# Shaping a nanobody against a Streptomyces DUF4265 protein

The surface this nanobody covers is a patch of strands and loops, mixing aromatic, aliphatic and charged side chains, on a DUF4265 domain-containing protein from Streptomyces. Every structure and binding outcome here is computed rather than measured.

Target: MSSAEVQTAVDHGDGTARLDSIPWFVRGLACGDVVVTEPDEEGVRWAGEVVRCSGNCTIRLIVFRDGGSGPARQSVINAFRDLGVDGEGIGRFGMVALDVPPTADLAKVRRLLDHGVVKEWWDMEEGCITDRWRAVSA

Starting nanobody: EVQLVESGGGLVQPGGSLRLSCAASGYTSSIYVMGWYRQAPGKGREFVAAIFLNGRLNYADSVKGRFTISRDNSKNTVYLQMNSLRAEDTAVYYCAAESRGRGGYEYWGQGTQVTVSS

Here is the predicted structure of the unmutated complex.
């Protein structure tokens, strides 16, 4: 079972909210998705069912260069930013989360990701992907 | 709440070996990564090695080929096998872990001293 705590979101006031940050560790969620919010006994809100998809993909990387140091991760983030993809570092162990909007050149993004996997620059996990993403097989 | 307890530090000659252990207890089911940082006198903490829940490994460039991180079958204990030790490996070694959740909750051990000296 995995659930995402709603860390930042724009509350719609009807029991739903739109995510406005990259979901780190939850499959099937992306920045911009609208979800049902589900409070627990302590009032913490959790993301429930997705009611509207943003079209964004969430990709997670483990950066291997220099153990995923701050500079190494920033270099990776910058490379994807040049392709229209936002990113941020996660934690202290070399992880980067990427937010791939539907407006990005998905073929170029996918080629860079795959190249890095082949070169052992990073390991990649697809946290949330769309049918269009699947279709751009290299 | 997660507690991390390191062991295995000590004094060793250059070229020697040590094996560090870190045992995690408490609410460990949310941990997605465990690993090691080190801190030499007068320096900041430096990443050494990590093992992710999915089995992926990561190492600082300075220790690749000399250090190996692994874990036991329970996944609650991680090990750092340190071979071909050099004087510059002298530091306090800290076990660290991160759990899934908002921003990643961090847990740190108290550290174990490794001294490489002839």
């Amino acid at each position: 079972m995995s659930s995402a705590e709603v860390q930042t979101a724009v509350d719609h006031g009807d029991g739903t909210a739109r995510l406005d940050s990259i979901p780190w560790f939850v499959r099937g969620l992306a920045c911009g998705d609208v979800v049902v919010t589900e409070p627990d006994e302590e009032g913490v809100r959790w993301a429930g069912e997705v009611v509207r998809c943003s079209g964004n993909c969430t990709i997670r990387l483990i950066v291997f260069r220099d153990g995923g140091s701050g500079p190494a991760r920033q270099s990776v983030i910058n490379a994807f930013r040049d392709l229209g993809v936002d990113g941020e570092g996660i934690g202290r162990f070399g992880m980067v989360a990427l937010d791939v909007p539907p407006t990005a050149d998905l073929a170029k993004v996918r080629r860079l990701l795959d190249h890095g996997v082949v070169k052992e620059w990073w390991d990649m996990e697809e946290g949330c992907i769309t049918d269009r993403w699947r279709a751009v097989s290299a | 709440e997660v507690q991390l307890v390191e062991s295995g530090g000590g004094l060793v000659q250059p070229g020697g070996s040590l094996r560090l252990s870190c045992a995690a207890s408490g609410y460990t089911s949310s941990i997605y990564v465990m690993g090691w940082y080190r801190q030499a006198p007068g320096k900041g903490r430096e990443f050494v090695a990590a093992i992710f829940l999915n089995g992926r490994l990561n190492y600082a460039d300075s220790v690749k080929g000399r250090f190996t991180i692994s874990r036991d079958n329970s996944k609650n204990t991680v090990y750092l096998q340190m071979n071909s030790l050099r004087a510059e490996d002298t530091a306090v070694y800290y076990c660290a872990a991160e759990s899934r959740g908002r921003g990643g909750y961090e847990y740190w051990g108290q550290g174990t001293q490794v001294t490489v000296s002839s």

Numbering runs sequentially along each chain, with no antibody scheme. Each step makes replacements in the baseline, the best nanobody so far.

## G35R+A50G

In the binder, G35 grazes target F93 and A50 rests against it. What happens when one grows and the other shrinks?

The predicted loss is large, and no reliable pose emerges. Arginine may crowd F93 while glycine removes support, but their effects cannot be separated.

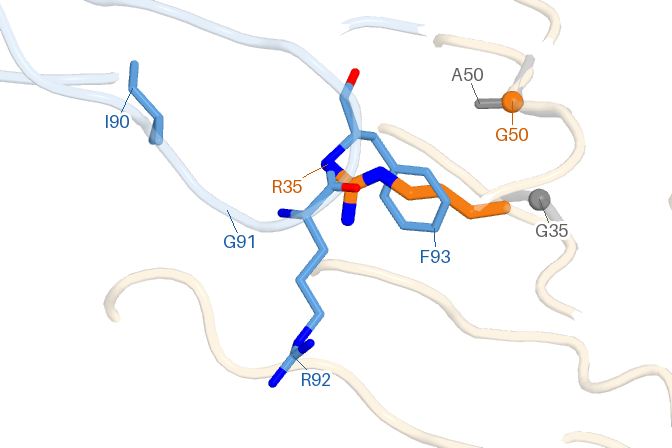
G35R+A50G near target R92 and F93, with old side chains gray, new ones orange and target residues blue. Throughout, dashed lines are the polar contacts of just the one model drawn; some don't hold up in repeat predictions, and the text doesn't count them.

## E98T

E98 in CDR3 touches target G91 and F93 and hydrogen-bonds to the R92 backbone. How does threonine compare?

It is predicted to be advantageous and joins the baseline. T98 meets target M95, although both this position and binder Y37 lose their bonds to the R92 backbone. Removing a charge from hydrophobic surroundings may outweigh those losses.

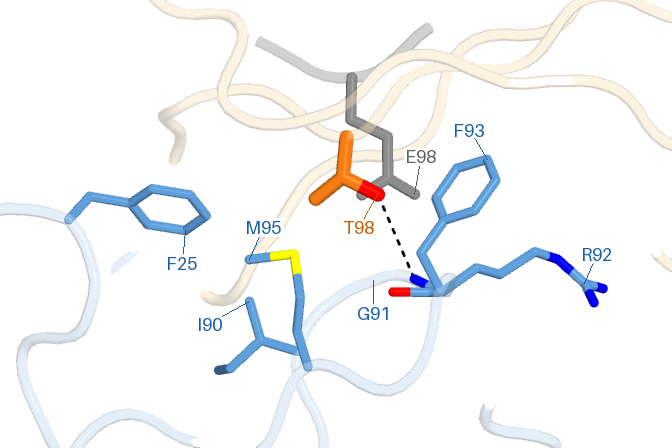
E98T beside target R92, F93 and M95.

## G35Q

What does glutamine alone do at G35, the CDR1 glycine skimming target F93?

Predicted binding is far weaker, with no dependable pose. There is probably too little room for a long side chain.

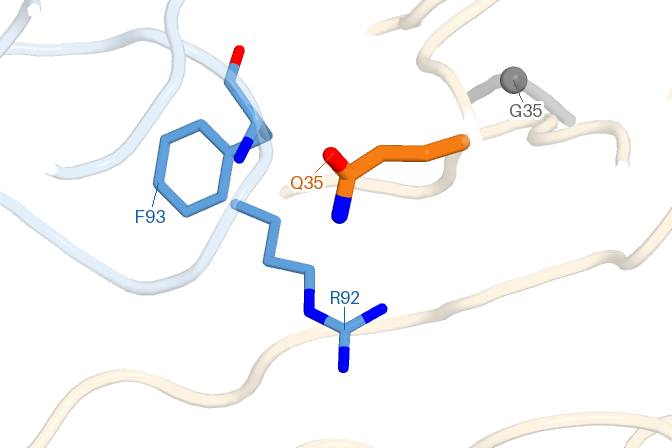
G35Q with target R92 and F93.

## F52M+A97Q

F52 in CDR2 lies against target I62 and F93, while A97 in CDR3 just brushes F93. How do two flexible side chains fare?

The pair is predicted to be severely damaging. Without a trustworthy pose, contacts cannot show which replacement is responsible.

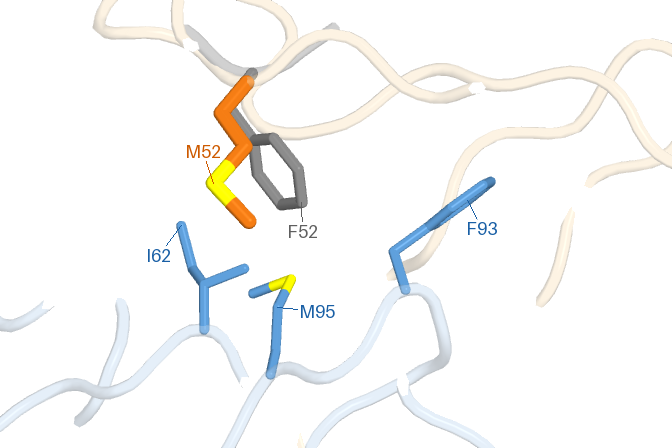
F52M with target I62, F93 and M95.

## R102L

R102 in CDR3 forms a salt bridge with target E5 and touches Q7. What follows when it becomes leucine?

This is expected to reduce affinity sharply. L102 sits against target V6 and P23, and binder A96 loses touch with target F93. Giving up the charge pair is a plausible cost.

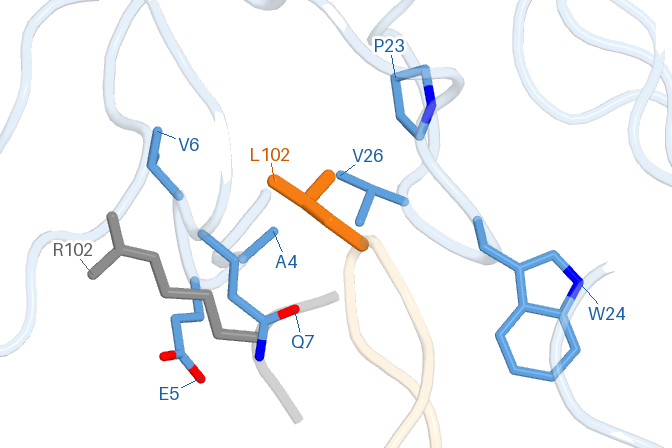
R102L among target E5, V6, Q7 and P23.

## R102H+G104L

Binder R102 pairs with target E5, and nearby G104 only skims target F25 and I90. What do histidine and leucine bring?

The result is a predicted loss. H102 touches target E5 and W46 without a salt bridge, while L104 reaches target I90 and G91. The added packing may not repay the lost electrostatic attraction.

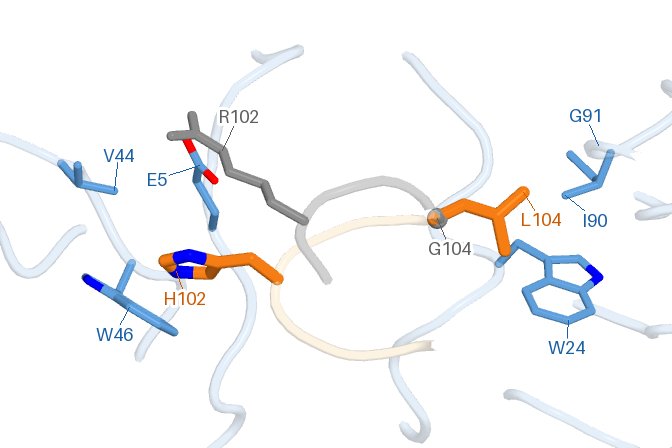
R102H+G104L with target E5, W46, I90 and G91.

## A96W+R102M

In CDR3, A96 abuts target F93 and R102 bridges to target E5. How does a more hydrophobic pair behave?

Modelled binding falls steeply, leaving no convincing pose. Crowding by tryptophan and removal of the positive charge could both contribute.

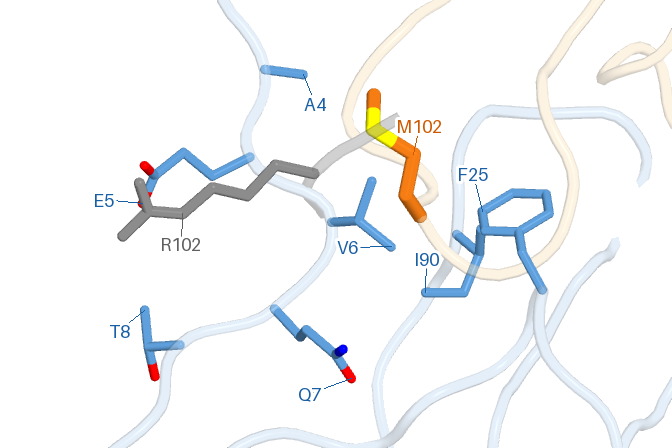
R102M near target E5, V6 and Q7.

## A96T

What if binder A96, against target F93, grows only as far as threonine?

Predicted binding is weaker. T96 keeps the F93 contact and hydrogen-bonds to target R92, but the pose shifts, parting binder W108 from R92 and binder T98 from target M95. Even modest bulk seems to disturb the fit.

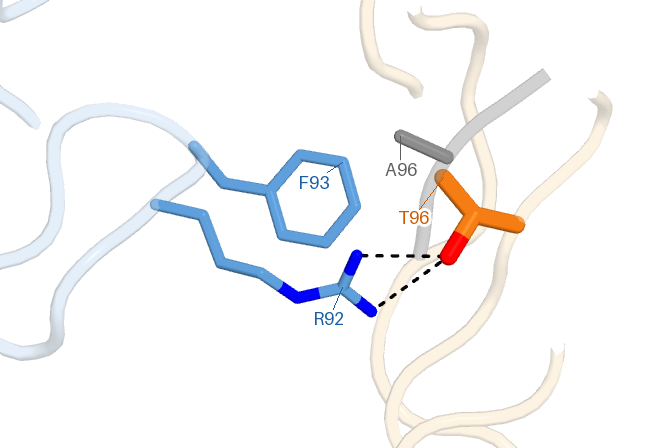
A96T beside target R92 and F93.

## Y32W

Y32 in CDR1 leans on target F25 and M95. What does a larger aromatic do there?

It brings a large predicted loss, and the binder cannot be placed reliably. The broader indole may not fit the space that tyrosine occupies.

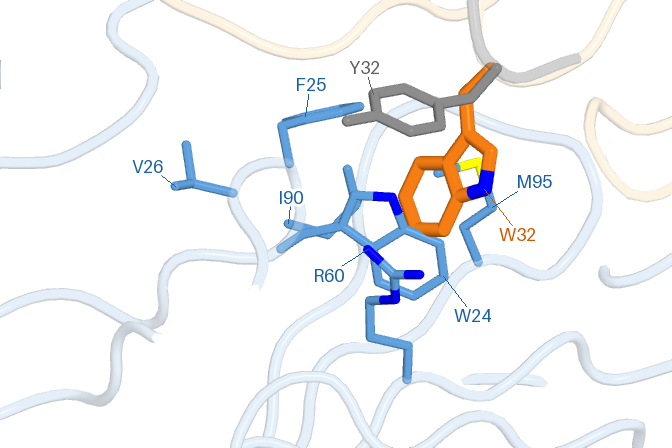
Y32W near target W24, F25 and M95.

## F52Y+R100P

Binder F52 contacts target I62 and F93, and R100 in CDR3 lies on target F25. What changes with tyrosine and proline?

Together they are expected to enhance affinity, and both join E98T in the baseline. Y52 keeps its packing and adds a hydrogen bond to the F93 backbone, while P100 still meets F25. Elsewhere, binder Y37 also bonds to the F93 backbone, and binder R56 gains a salt bridge with target E120. The added polar contacts may help, as may a stiffer CDR3.

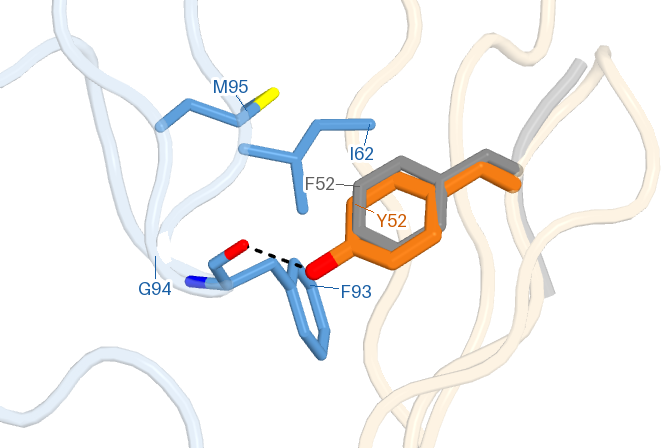
F52Y with target I62, F93 and M95.

## Y52F+N54R

In CDR2, Y52 hydrogen-bonds to the target's F93 backbone and N54 to its D123. What comes of restoring phenylalanine and introducing arginine?

Computed binding is much weaker. F52 touches target I62 and M95 but cannot make the hydroxyl's bond. R54 forms a salt bridge with target E125, while binder R56 loses its bridge to target E120. The new charge pair apparently cannot make up for the disrupted network.

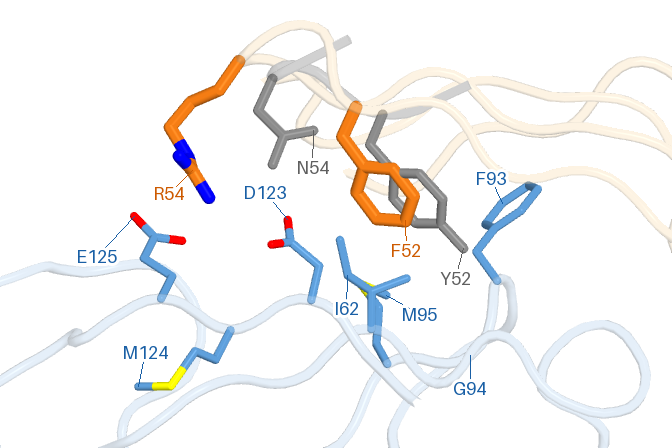
Y52F+N54R with target I62, F93, D123 and E125.

## G35R+Y105W

Binder G35 lies at the edge of target F93, and Y105 in CDR3 rests on target W24. What if both are enlarged?

The predicted damage is heavy, with no credible pose. Crowding at position 35 would fit the earlier steps, though tryptophan's share is unknown.

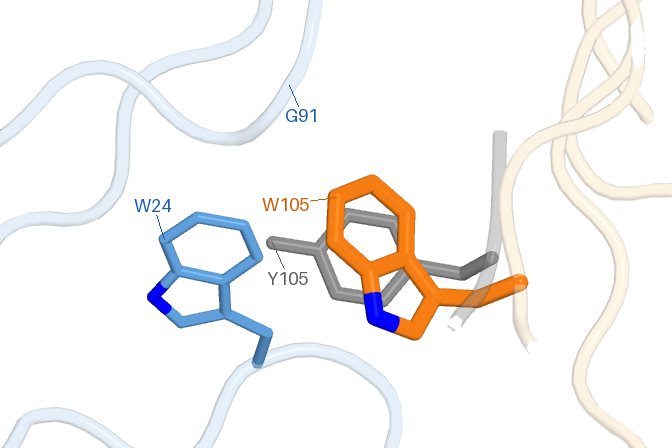
Y105W near target W24 and G91.

## L57I

L57 in CDR2 makes only glancing contact with target F64. Does moving its branch point matter?

Isoleucine is predicted to be tolerated, with essentially no change, so the baseline keeps leucine. I57 has no lasting target contact, and backbone hydrogen bonds are both gained and lost elsewhere. This side chain probably contributes little.

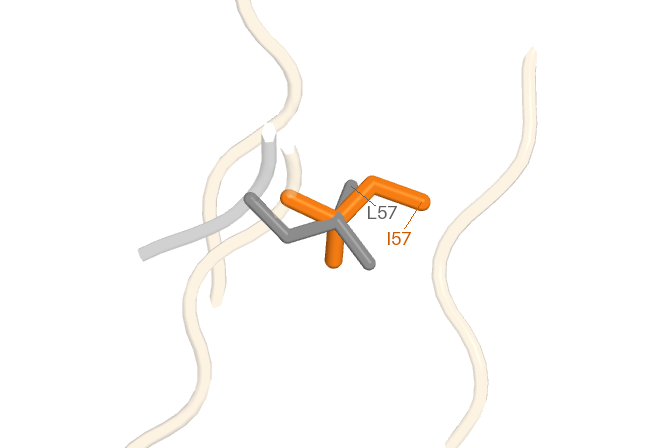
L57I, with no target residue near enough to draw.

## G35H+Y105G

With binder G35 grazing target F93 and binder Y105 against target W24, what happens if the first gains a ring and the second loses one?

Affinity is expected to drop greatly, and the pose is uncertain. Bulk at position 35 is again a likely cause, although losing the tyrosine could also matter.

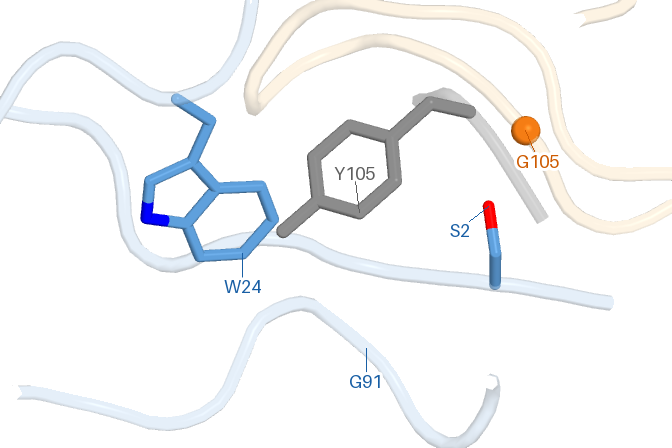
Y105G near target S2, W24 and G91.

## G101D+G104Y

In the baseline's CDR3, G101 scarcely reaches target E5 and G104 has no consistent partner. What do aspartate and tyrosine do in their place?

They give a predicted gain, and both are kept. D101 makes no persistent target contact, but Y104 nestles among target W24, F25, I90 and G91 and hydrogen-bonds to the R92 backbone. Binder Y105 leaves W24, and binder T98 trades target F25 and M95 for F93. Filling this hydrophobic patch is a plausible explanation, though neither replacement is tested alone.

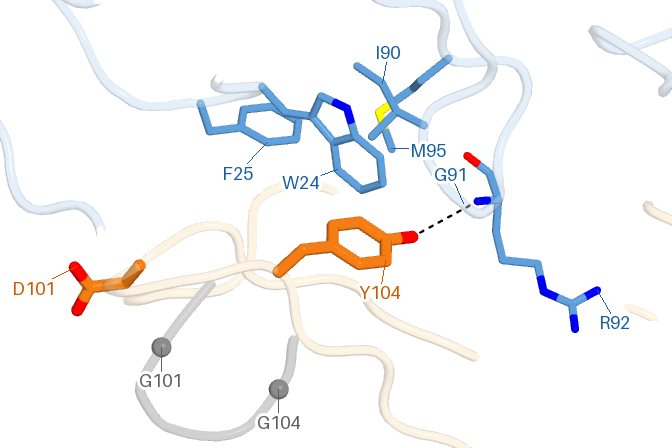
G101D+G104Y with target W24, F25, I90, G91 and R92.

## E98T+F52Y+R100P+G101D+G104Y

The best design carries these five replacements. Its interface is modelled with confidence, and its predicted binding is far stronger than that of the starting nanobody.

Final nanobody: EVQLVESGGGLVQPGGSLRLSCAASGYTSSIYVMGWYRQAPGKGREFVAAIYLNGRLNYADSVKGRFTISRDNSKNTVYLQMNSLRAEDTAVYYCAATSPDRGYYEYWGQGTQVTVSS

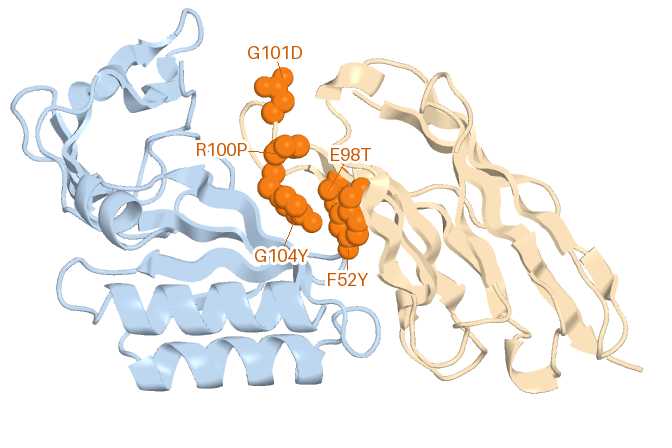
The final complex, with the target pale blue, the binder pale orange and the side chains that differ from the start as orange spheres.

## What this target wants

The predictions favor a snug, uncharged pocket around target F93, built from binder V33, Y37, F47, A50, Y52, A96 and T98. Aromatic rings and small side chains line it, and both tyrosines hydrogen-bond to the F93 backbone. Next door, target R92 lies against binder Y37 and W108 and pairs with binder E106.

Rings also suit the patch around target F25, which binder Y32, P100 and Y104 cover. The target's acidic E120 and D123 take polar or positive partners, supplied by binder N54 and R56.

The predictions disfavor bulk at binder positions 35 and 96, tryptophan at 32 and glutamate at 98. Every step that replaces binder R102 also gives a predicted loss, so arginine remains the favored choice there, although in the final model it rests on target W46 without the E5 salt bridge.